Scientist: Our target is YprB ribonuclease H-like domain-containing protein, perhaps only one domain of it, and the binder is a nanobody.
Target sequence: MDIETTGFIGRSYPTVVGIAVDFPGDWFVEQLVGADITADAIRHVLEGVTTVYTFNGAGFDLPYLAWKPGVDLRRSLDHRDLMQWCRRAGLRGGLKRIEKSLGIQRSLPDVDGYDAVLLWQKYINEQSKDALDLLLEYNRADVENLYVLRNMLEGNHNWR
Starting nanobody: QVQLQESGGGLVQAGGSLRLSCAASGTISSFSNTGWYRQAPGKEREFVATIFRGGNIFYADSVKGRFTISRDNAKNTVYLQMNSLKPEDTAVYYCAVGKYLFLYNPDLADYWGQGTQVTVSS

Predicted starting complex, target first:
């Protein structure tokens, strides 16, 4: 799971909630956007899920969602923070650096979190569907790479 | 290059039932997100139900317990079973598909059907 916001807790709101969901023999990313980001909608996307994986979600994503829209996933799900897992496995740096060290390819390598805020503003202020599409592909790229990273960490006994 | 065709609308008495179908043609993934919306005269288009790519389902509060969305991937068809119909359910019903999940925000839908009229008489 990875979220996009207009800023930090206090004077912002979530713009995208992206979740890679496992199914027997497949997986894909579901994304809630803007006004669709409700506590009830998040619970429905997570129906049947027992464990959620994040990168630094203990420090940001989970506390954020508990604040707005008011769903505390730490109470209902087992949480595994891949950033902490990577540190225990000797993998250092942010997600992009860890991806490079593991040979994980990244879609949209030139888009960052500041660009994500600007893309949302362009969608809202100019009604640009192209800006929204790019924001969603950026969030999807992060979520997909978290799914790949989780699988690599689980598949390697020395990193468990 | 997806075309959507709704069918199954009509006139029904209050308390009755209808089953809407949304048949997709063209290249559509069996894992696409599919939703139903409705628009009554003089009102904005409102969310009814979505079936997620993964099969999870989300309903608007106004239809919970009365309406059931389902999907037949072999036929590329999504259904809306509408039971216990009320005059307030009178609207044009639209189906939509998209690669992104869409609930109350229809802007994320990529393709729309032409709509089918549902009229519930008292």
């Amino acid at each position: 799971m990875d979220i996009e916001t207009t800023g930090f807790i206090g004077r912002s709101y979530p713009t995208v909630v992206g979740i890679a969901v496992d199914f027997p023999g497949d997986w894909f990313v579901e994304q809630l956007v803007g006004a669709d980001i409700t506590a009830d909608a998040i619970r429905h996307v997570l129906e049947g899920v027992t464990t959620v994986y994040t990168f630094n979600g203990a420090g940001f994503d989970l506390p954020y969602l508990a604040w707005k829209p008011g769903v505390d996933l730490r109470r209902s799900l087992d949480h595994r923070d891949l950033m902490q897992w990577c540190r225990r496995a000797g993998l250092r740096g942010g997600l992009k650096r860890i991806e490079k060290s593991l040979g994980i390819q990244r879609s949209l390598p030139d888009v960052d979190g500041y660009d994500a805020v600007l893309l949302w503003q362009k969608y809202i202020n100019e009604q640009s569907k192209d800006a929204l599409d790019l924001l969603l592909e950026y969030n999807r790229a992060d979520v997909e790479n978290l799914y790949v990273l989780r699988n690599m960490l689980e598949g390697n006994h020395n990193w468990r | 290059q997806v075309q959507l065709q709704e069918s199954g609308g009509g006139l029904v008495q209050a308390g009755g039932s209808l089953r809407l179908s949304c048949a997709a043609s063209g290249t559509i993934s069996s894992f696409s997100n599919t939703g139903w919306y409705r628009q009554a005269p003089g009102k904005e288009r409102e969310f009814v139900a979505t079936i997620f790519r993964g099969g999870n389902i989300f309903y608007a509060d106004s239809v919970k317990g009365r309406f059931t969305i389902s999907r037949d991937n072999a036929k590329n068809t999504v259904y809306l079973q509408m039971n216990s119909l009320k005059p307030e359910d009178t609207a044009v019903y639209y189906c939509a598909v998209g690669k992104y999940l869409f609930l109350y925000n229809p802007d994320l839908a990529d393709y729309w059907g032409q709509g089918t009229q549902v009229t519930v008489s008292s």
Numbers simply run sequentially along each chain. Where on the target does the nanobody sit?

Colleague: On a mixed surface. Strands supply Val21, Phe23 and the run from Phe28 to Val33; helices supply Asp40, Ala41, His44, Val45, Leu132, Asp133 and Leu136; loops add Asp36, Thr38 and Glu47. So there are greasy patches with acidic residues among them. The nanobody reaches them mainly with its second and third CDR loops. Nothing here was measured at the bench: the structures and every effect on binding are computed.

Scientist: Then the starting design is the first incumbent. Round one puts aspartate in place of Gly54. This CDR2 glycine only grazes the target's Phe23, Phe28 and Glu30. Does the replacement strengthen or weaken the complex?

Colleague: It weakens it, by a large predicted margin, so the incumbent stays. Asp54 has no reliable placement. A likely reason is that a negative charge suits neither the two phenylalanines nor the acidic Glu30.

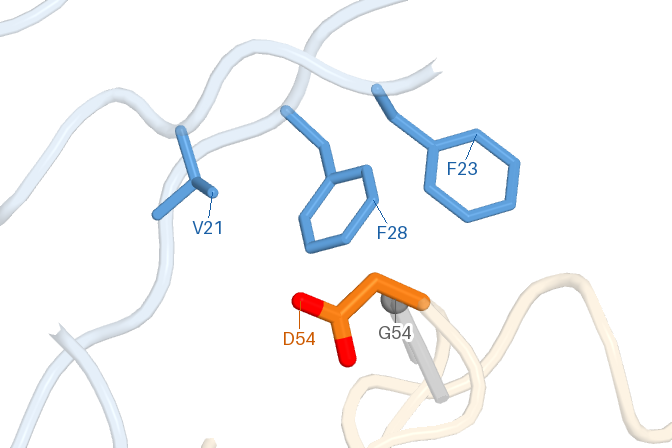
Aspartate in place of Gly54, with the old side chain in gray, the new one in orange and the target's Val21, Phe23 and Phe28 in blue. These views use one predicted model apiece and draw its polar contacts as dashes; some don't hold up in repeat predictions, and the text doesn't count them.

Scientist: Round two: phenylalanine in place of Asn56, also in CDR2. The asparagine side chain hydrogen-bonds to the backbone of the target's His44 and Val45. True or false: this variant would outperform the incumbent?

Colleague: False; it is predicted to underperform badly, and the incumbent stays. Phe56 has no dependable pose. Its side chain cannot hydrogen-bond as asparagine's does, which probably matters here.

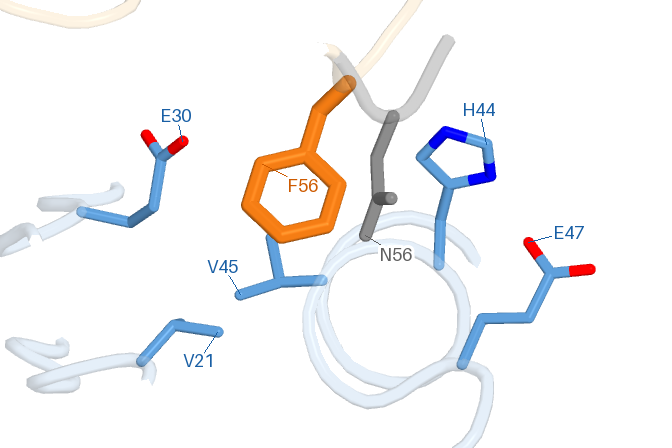
Phenylalanine in place of Asn56, near the target's Val21, Glu30, His44, Val45 and Glu47.

Scientist: Round three returns to Gly54, with leucine this time, beside the same two phenylalanines. Is it worth synthesizing for tighter binding?

Colleague: No, it probably binds worse, though the predicted loss is less severe than with aspartate. The incumbent holds. Leu54 does gain packing against Val21, Phe23 and Phe28, while the binder's Tyr100 loses a hydrogen bond to the target's Glu137. That loss may contribute, but the contacts don't really explain the result.

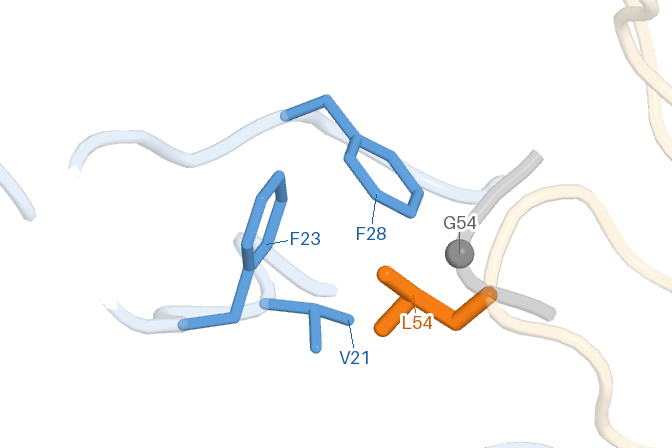
Leucine in place of Gly54, near the target's Val21, Phe23 and Phe28.

Scientist: Round four makes two replacements: glycine in place of Asn56, and arginine in place of Leu103 in CDR3. Asn56 makes the hydrogen bonds we discussed; Leu103 packs against the target's Asp36 and hydrogen-bonds to it through its own backbone. Weaker or stronger?

Colleague: Much weaker, by prediction, and the incumbent stays. Neither new residue is placed with confidence. Glycine has no side chain to hydrogen-bond, which may hurt, but this pair cannot show which replacement does the damage.

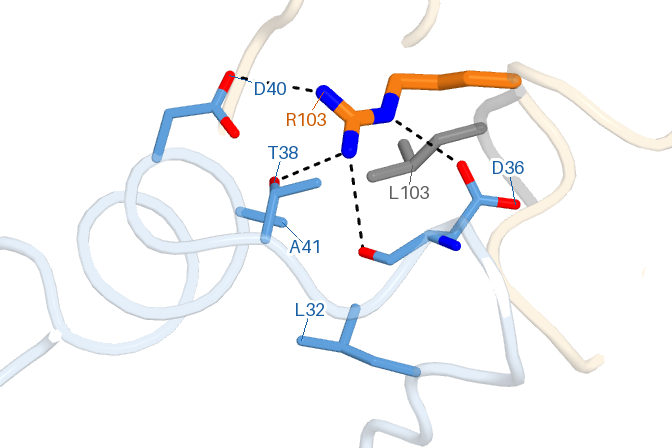
Arginine in place of Leu103, near the target's Leu32, Asp36, Thr38, Asp40 and Ala41.

Scientist: Round five: isoleucine in place of Leu103, the residue held to Asp36. True or false: relative to the incumbent, it would favor binding?

Colleague: True; it is predicted to bind better, and it becomes the incumbent. Ile103 keeps the backbone hydrogen bond to Asp36 but not the packing there. Elsewhere, Asn56 adds a hydrogen bond to the backbone of Glu47, and Leu101 now packs against Glu30 and Gln31. Against that, Phe58 loses Ala41, Tyr100 its bond to Glu137, and Leu108 its packing on Leu132. With gains and losses mixed, the contacts leave the cause open.

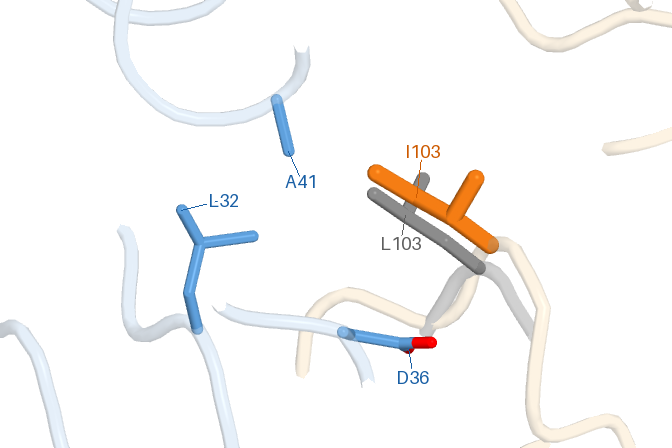
Isoleucine in place of Leu103, near the target's Leu32, Asp36 and Ala41.

Scientist: Round six: isoleucine in place of Leu101, also in CDR3. That leucine packs against Glu30, Gln31 and Leu32 of the target, and pairs backbone to backbone with Gln31. Does the replacement enhance binding?

Colleague: Yes, the prediction is better binding, and this variant is the new incumbent. Ile101 makes the same listed contacts as the leucine, so they don't explain the gain. They show only that a similar greasy side chain fits.

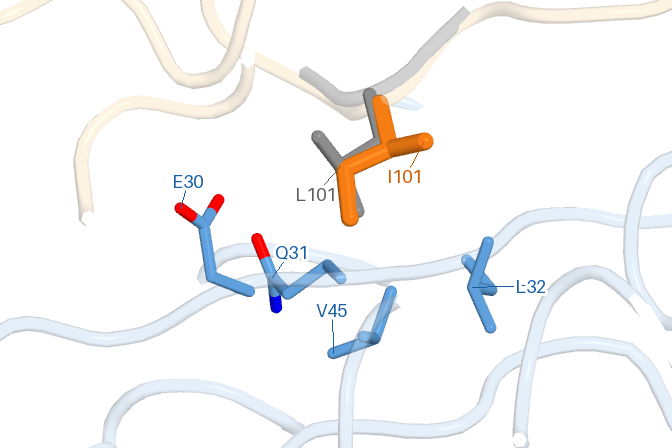
Isoleucine in place of Leu101, near the target's Glu30, Gln31, Leu32 and Val45.

Scientist: Round seven pairs threonine in place of Phe52, in CDR2, with alanine in place of Ile103. Phe52 packs against His44 and Val45; Ile103 has its backbone bond to Asp36. Does the pair strengthen or weaken the complex?

Colleague: It weakens it greatly, by prediction, and the incumbent stays. Thr52 hydrogen-bonds to Glu30 but gives up the packing, while Ala103 keeps its backbone bond. Ser32 loses a hydrogen bond to Glu30, and Asn56 loses those to the backbone of Val45 and Glu47. Both new side chains offer less greasy surface, a plausible cause, but the blame can't be divided.

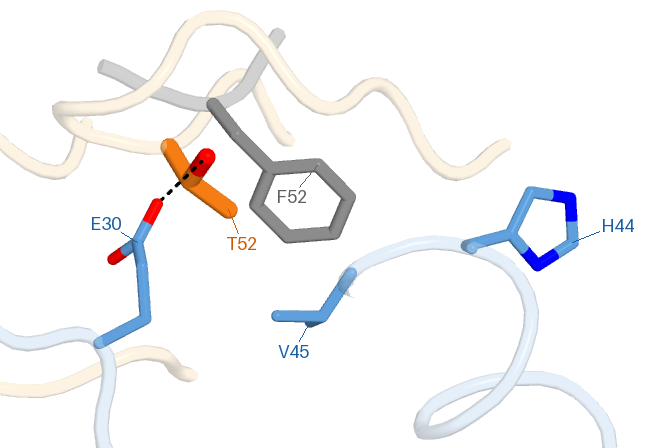
Threonine in place of Phe52, near the target's Glu30, His44 and Val45.

Scientist: Round eight: arginine in place of Ile103, alone this time. With Asp36 so close, true or false: it would outperform the incumbent?

Colleague: False; it is predicted to fall far short, and the incumbent stays. Arg103 has no trustworthy pose, so no salt bridge to Asp36 can be claimed. Here arginine is harmful by itself, perhaps because a long charged chain replaces a compact greasy one.

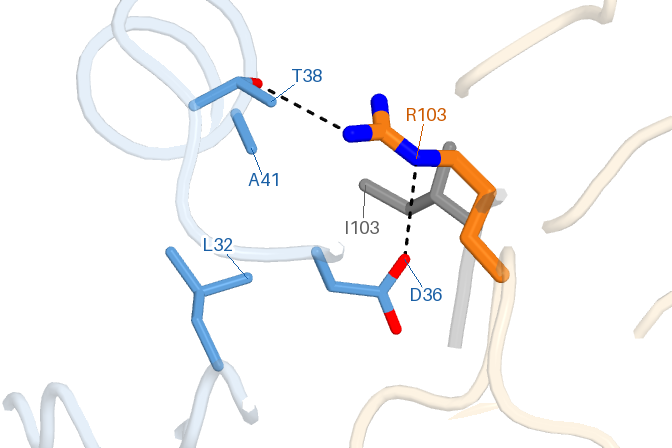
Arginine in place of Ile103, near the target's Leu32, Asp36, Thr38 and Ala41.

Scientist: Round nine: glutamate in place of Phe58, in CDR2, and lysine in place of Tyr104, in CDR3. Phe58 packs against Asp40 and His44. Tyr104 packs against Thr38, with a backbone hydrogen bond to Asp36. Is this pair worth synthesizing?

Colleague: No, it probably binds far worse, so the incumbent stays. Glu58 keeps His44 but loses Asp40; Lys104 keeps its backbone bond but loses Thr38. Asn56 also drops its hydrogen bonds to the backbone of Val45 and Glu47. Glutamate near Asp40 sets like charges together, a possible cause, though lysine's share is unknown.

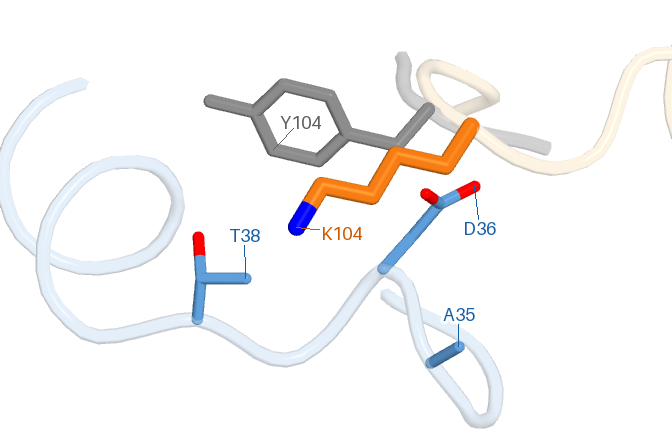
Lysine in place of Tyr104, near the target's Ala35, Asp36 and Thr38.

Scientist: Round ten: isoleucine in place of Asn56 and glutamine in place of Tyr104. Asn56 now hydrogen-bonds to the backbone of His44, Val45 and Glu47; Tyr104 is as before. Weaker or stronger?

Colleague: Much weaker, by prediction; the incumbent stays. Ile56 packs against His44 and Val45, but its side chain can't replace the hydrogen bonds, a likely part of the problem. Gln104 keeps the backbone bond and loses Thr38. Arg53 gains a salt bridge with Glu30, evidently not enough. Again, the two effects can't be separated.

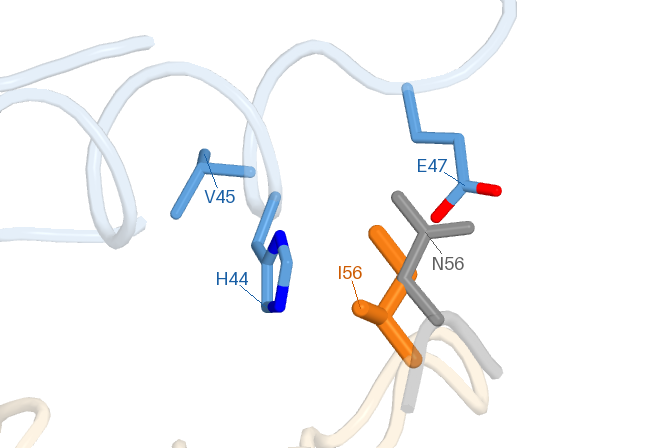
Isoleucine in place of Asn56, near the target's His44, Val45 and Glu47.

Scientist: Round eleven: phenylalanine in place of both Tyr100 and Tyr104. Tyr100, in CDR3, hydrogen-bonds to Asp133 and packs against it and Leu136. True or false: the pair would favor binding?

Colleague: False; it would strongly disfavor binding, by prediction, and the incumbent stays. Phe100 keeps only Leu136, and Phe104 only its backbone bond to Asp36. Phenylalanine lacks the hydroxyl that lets tyrosine's side chain hydrogen-bond, which may explain some of the loss. How much belongs to each position is unresolved.

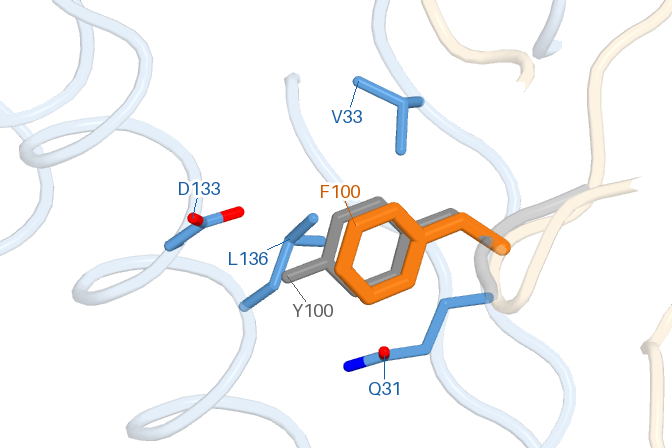
Phenylalanine in place of Tyr100, near the target's Gln31, Val33, Asp133 and Leu136.

Scientist: Round twelve: serine in place of Ile101, which packs against Glu30, Gln31 and Leu32. Does it enhance binding?

Colleague: No, it is predicted to reduce binding, and the incumbent stays. Ser101 keeps the backbone pairing with Gln31 and adds hydrogen bonds to Asp36 and to the backbone of Val33. It still touches Leu32 but loses its packing on Glu30 and Gln31. The new polar contacts probably don't repay the lost greasy surface.

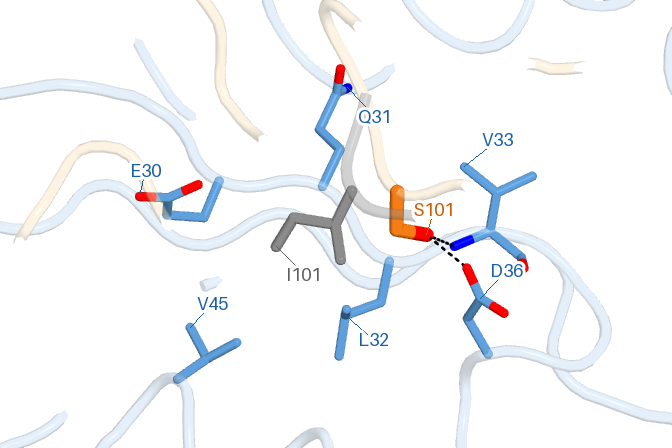
Serine in place of Ile101, near the target's Glu30, Gln31, Leu32, Val33, Asp36 and Val45.

Scientist: Round thirteen: threonine in place of Gly54 and tyrosine in place of Ile57, both in CDR2. Gly54 grazes Phe23, Phe28 and Glu30; Ile57 just reaches His44 and Glu47. Does the pair strengthen or weaken the complex?

Colleague: It strengthens it, by prediction, and becomes the incumbent. Thr54 packs against Phe28, while Tyr57 makes only slight contact with His44. Arg53 gains a salt bridge with Glu30, and Ile101 reaches Val45. Those opposite charges may help, but neither replacement can claim the credit alone.

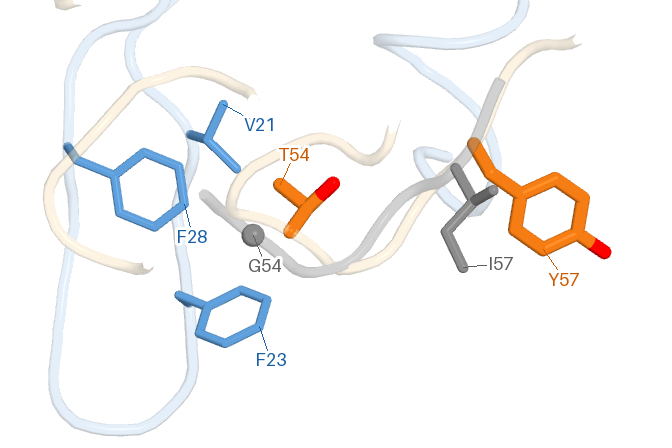
Threonine in place of Gly54 and tyrosine in place of Ile57, near the target's Val21, Phe23 and Phe28.

Scientist: Round fourteen: glycine in place of Asn56, by itself, giving up the side chain that bonds to the backbone of His44, Val45 and Glu47. True or false: it would outperform the incumbent?

Colleague: False; it is predicted to underperform, and the incumbent stays. Gly56 has only loose contact with His44 and Glu47. Thr54 picks up Val21 and a hydrogen bond to the backbone of Val45, but that doesn't make up the difference. Losing asparagine's hydrogen bonds is the likely cause.

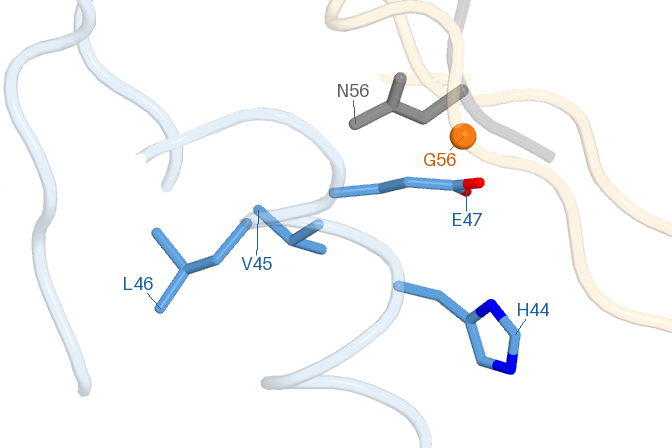
Glycine in place of Asn56, near the target's His44, Val45, Leu46 and Glu47.

Scientist: Round fifteen: tyrosine in place of Phe58, which packs against Asp40 and His44. Is it worth synthesizing?

Colleague: Probably not for tighter binding; the prediction is about the same, so the incumbent stays. Tyr58 packs against the same two residues, and either aromatic ring seems to serve.

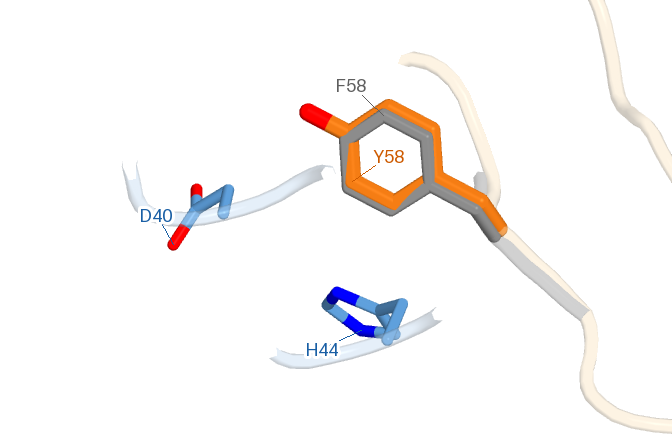
Tyrosine in place of Phe58, near the target's Asp40 and His44.

Scientist: Round sixteen: tyrosine in place of Ile101, which now packs against Glu30, Gln31, Leu32 and Val45. Weaker or stronger?

Colleague: Much weaker, by prediction; the incumbent stays. Tyr101 keeps the backbone pairing with Gln31 and touches Leu32, Asp36, Ala41 and Val45. But Phe52 loses His44 and Val45, and Arg53 loses its salt bridge with Glu30. The larger side chain may be disturbing its neighbors.

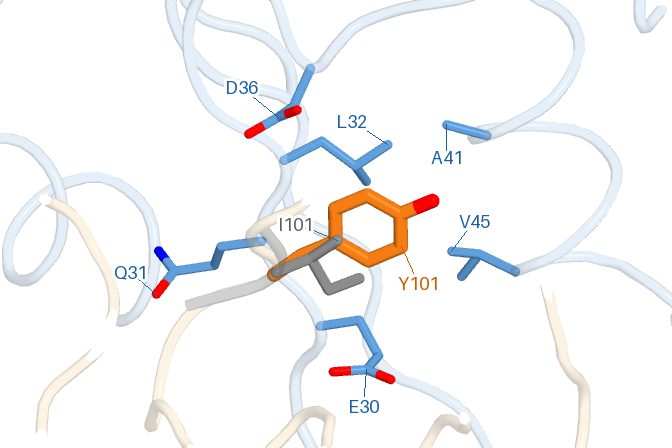
Tyrosine in place of Ile101, near the target's Glu30, Gln31, Leu32, Asp36, Ala41 and Val45.

Scientist: Round seventeen: glutamine in place of Asp107, in CDR3, which has only a faint contact with the target's Lys129. True or false: it would favor binding?

Colleague: False; binding is predicted to be about unchanged, and the incumbent stays. Gln107 makes no lasting contact with the target. So little was at stake at this position that a neutral result is unsurprising.

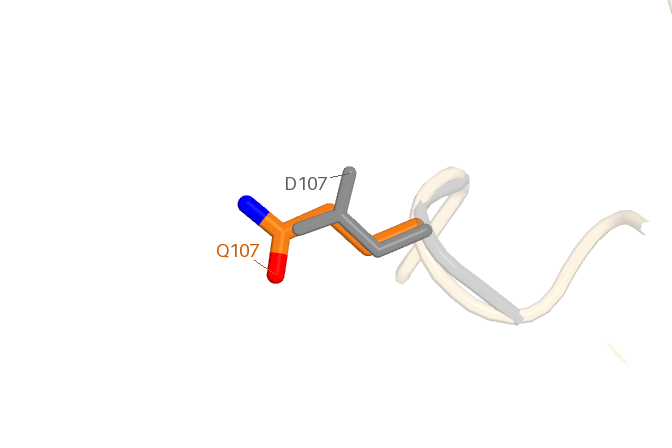
Glutamine in place of Asp107, with no target residue close enough to be drawn.

Scientist: That is the last round. Which design finishes as the overall best?

Colleague: The one from round thirteen, carrying Ile101, Ile103, Thr54 and Tyr57. It is predicted to bind far better than the starting design.
Final nanobody: QVQLQESGGGLVQAGGSLRLSCAASGTISSFSNTGWYRQAPGKEREFVATIFRTGNYFYADSVKGRFTISRDNAKNTVYLQMNSLKPEDTAVYYCAVGKYIFIYNPDLADYWGQGTQVTVSS

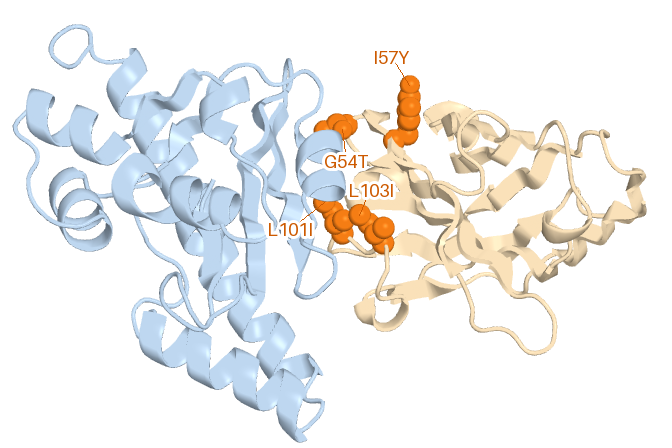
The whole final complex, with the target in pale blue, the binder in pale orange and the side chains that differ from the start as orange spheres.

Scientist: So what does this target want from a binder?

Colleague: The predictions favor a compact, greasy side chain at 101, against Glu30, Gln31, Leu32 and Val45: isoleucine beats leucine, serine and tyrosine. At 103, beside Asp36, isoleucine beats leucine, and arginine is best avoided. Position 56 wants asparagine, bonding to the backbone of His44, Val45 and Glu47; glycine and phenylalanine each do worse alone.

Position 58 accepts phenylalanine or tyrosine against Asp40 and His44. At 54, near Phe23 and Phe28, avoid aspartate and leucine; threonine looks good, but it was tried only alongside Tyr57.

Keeping Phe52, Tyr100 and Tyr104 is the cautious choice, since their replacements were tested only in losing pairs. Position 107 seems free to vary. Overall, the predictions favor modest greasy contacts, well-kept hydrogen bonds and Arg53 facing Glu30, and they warn that adding contacts doesn't guarantee a better binder.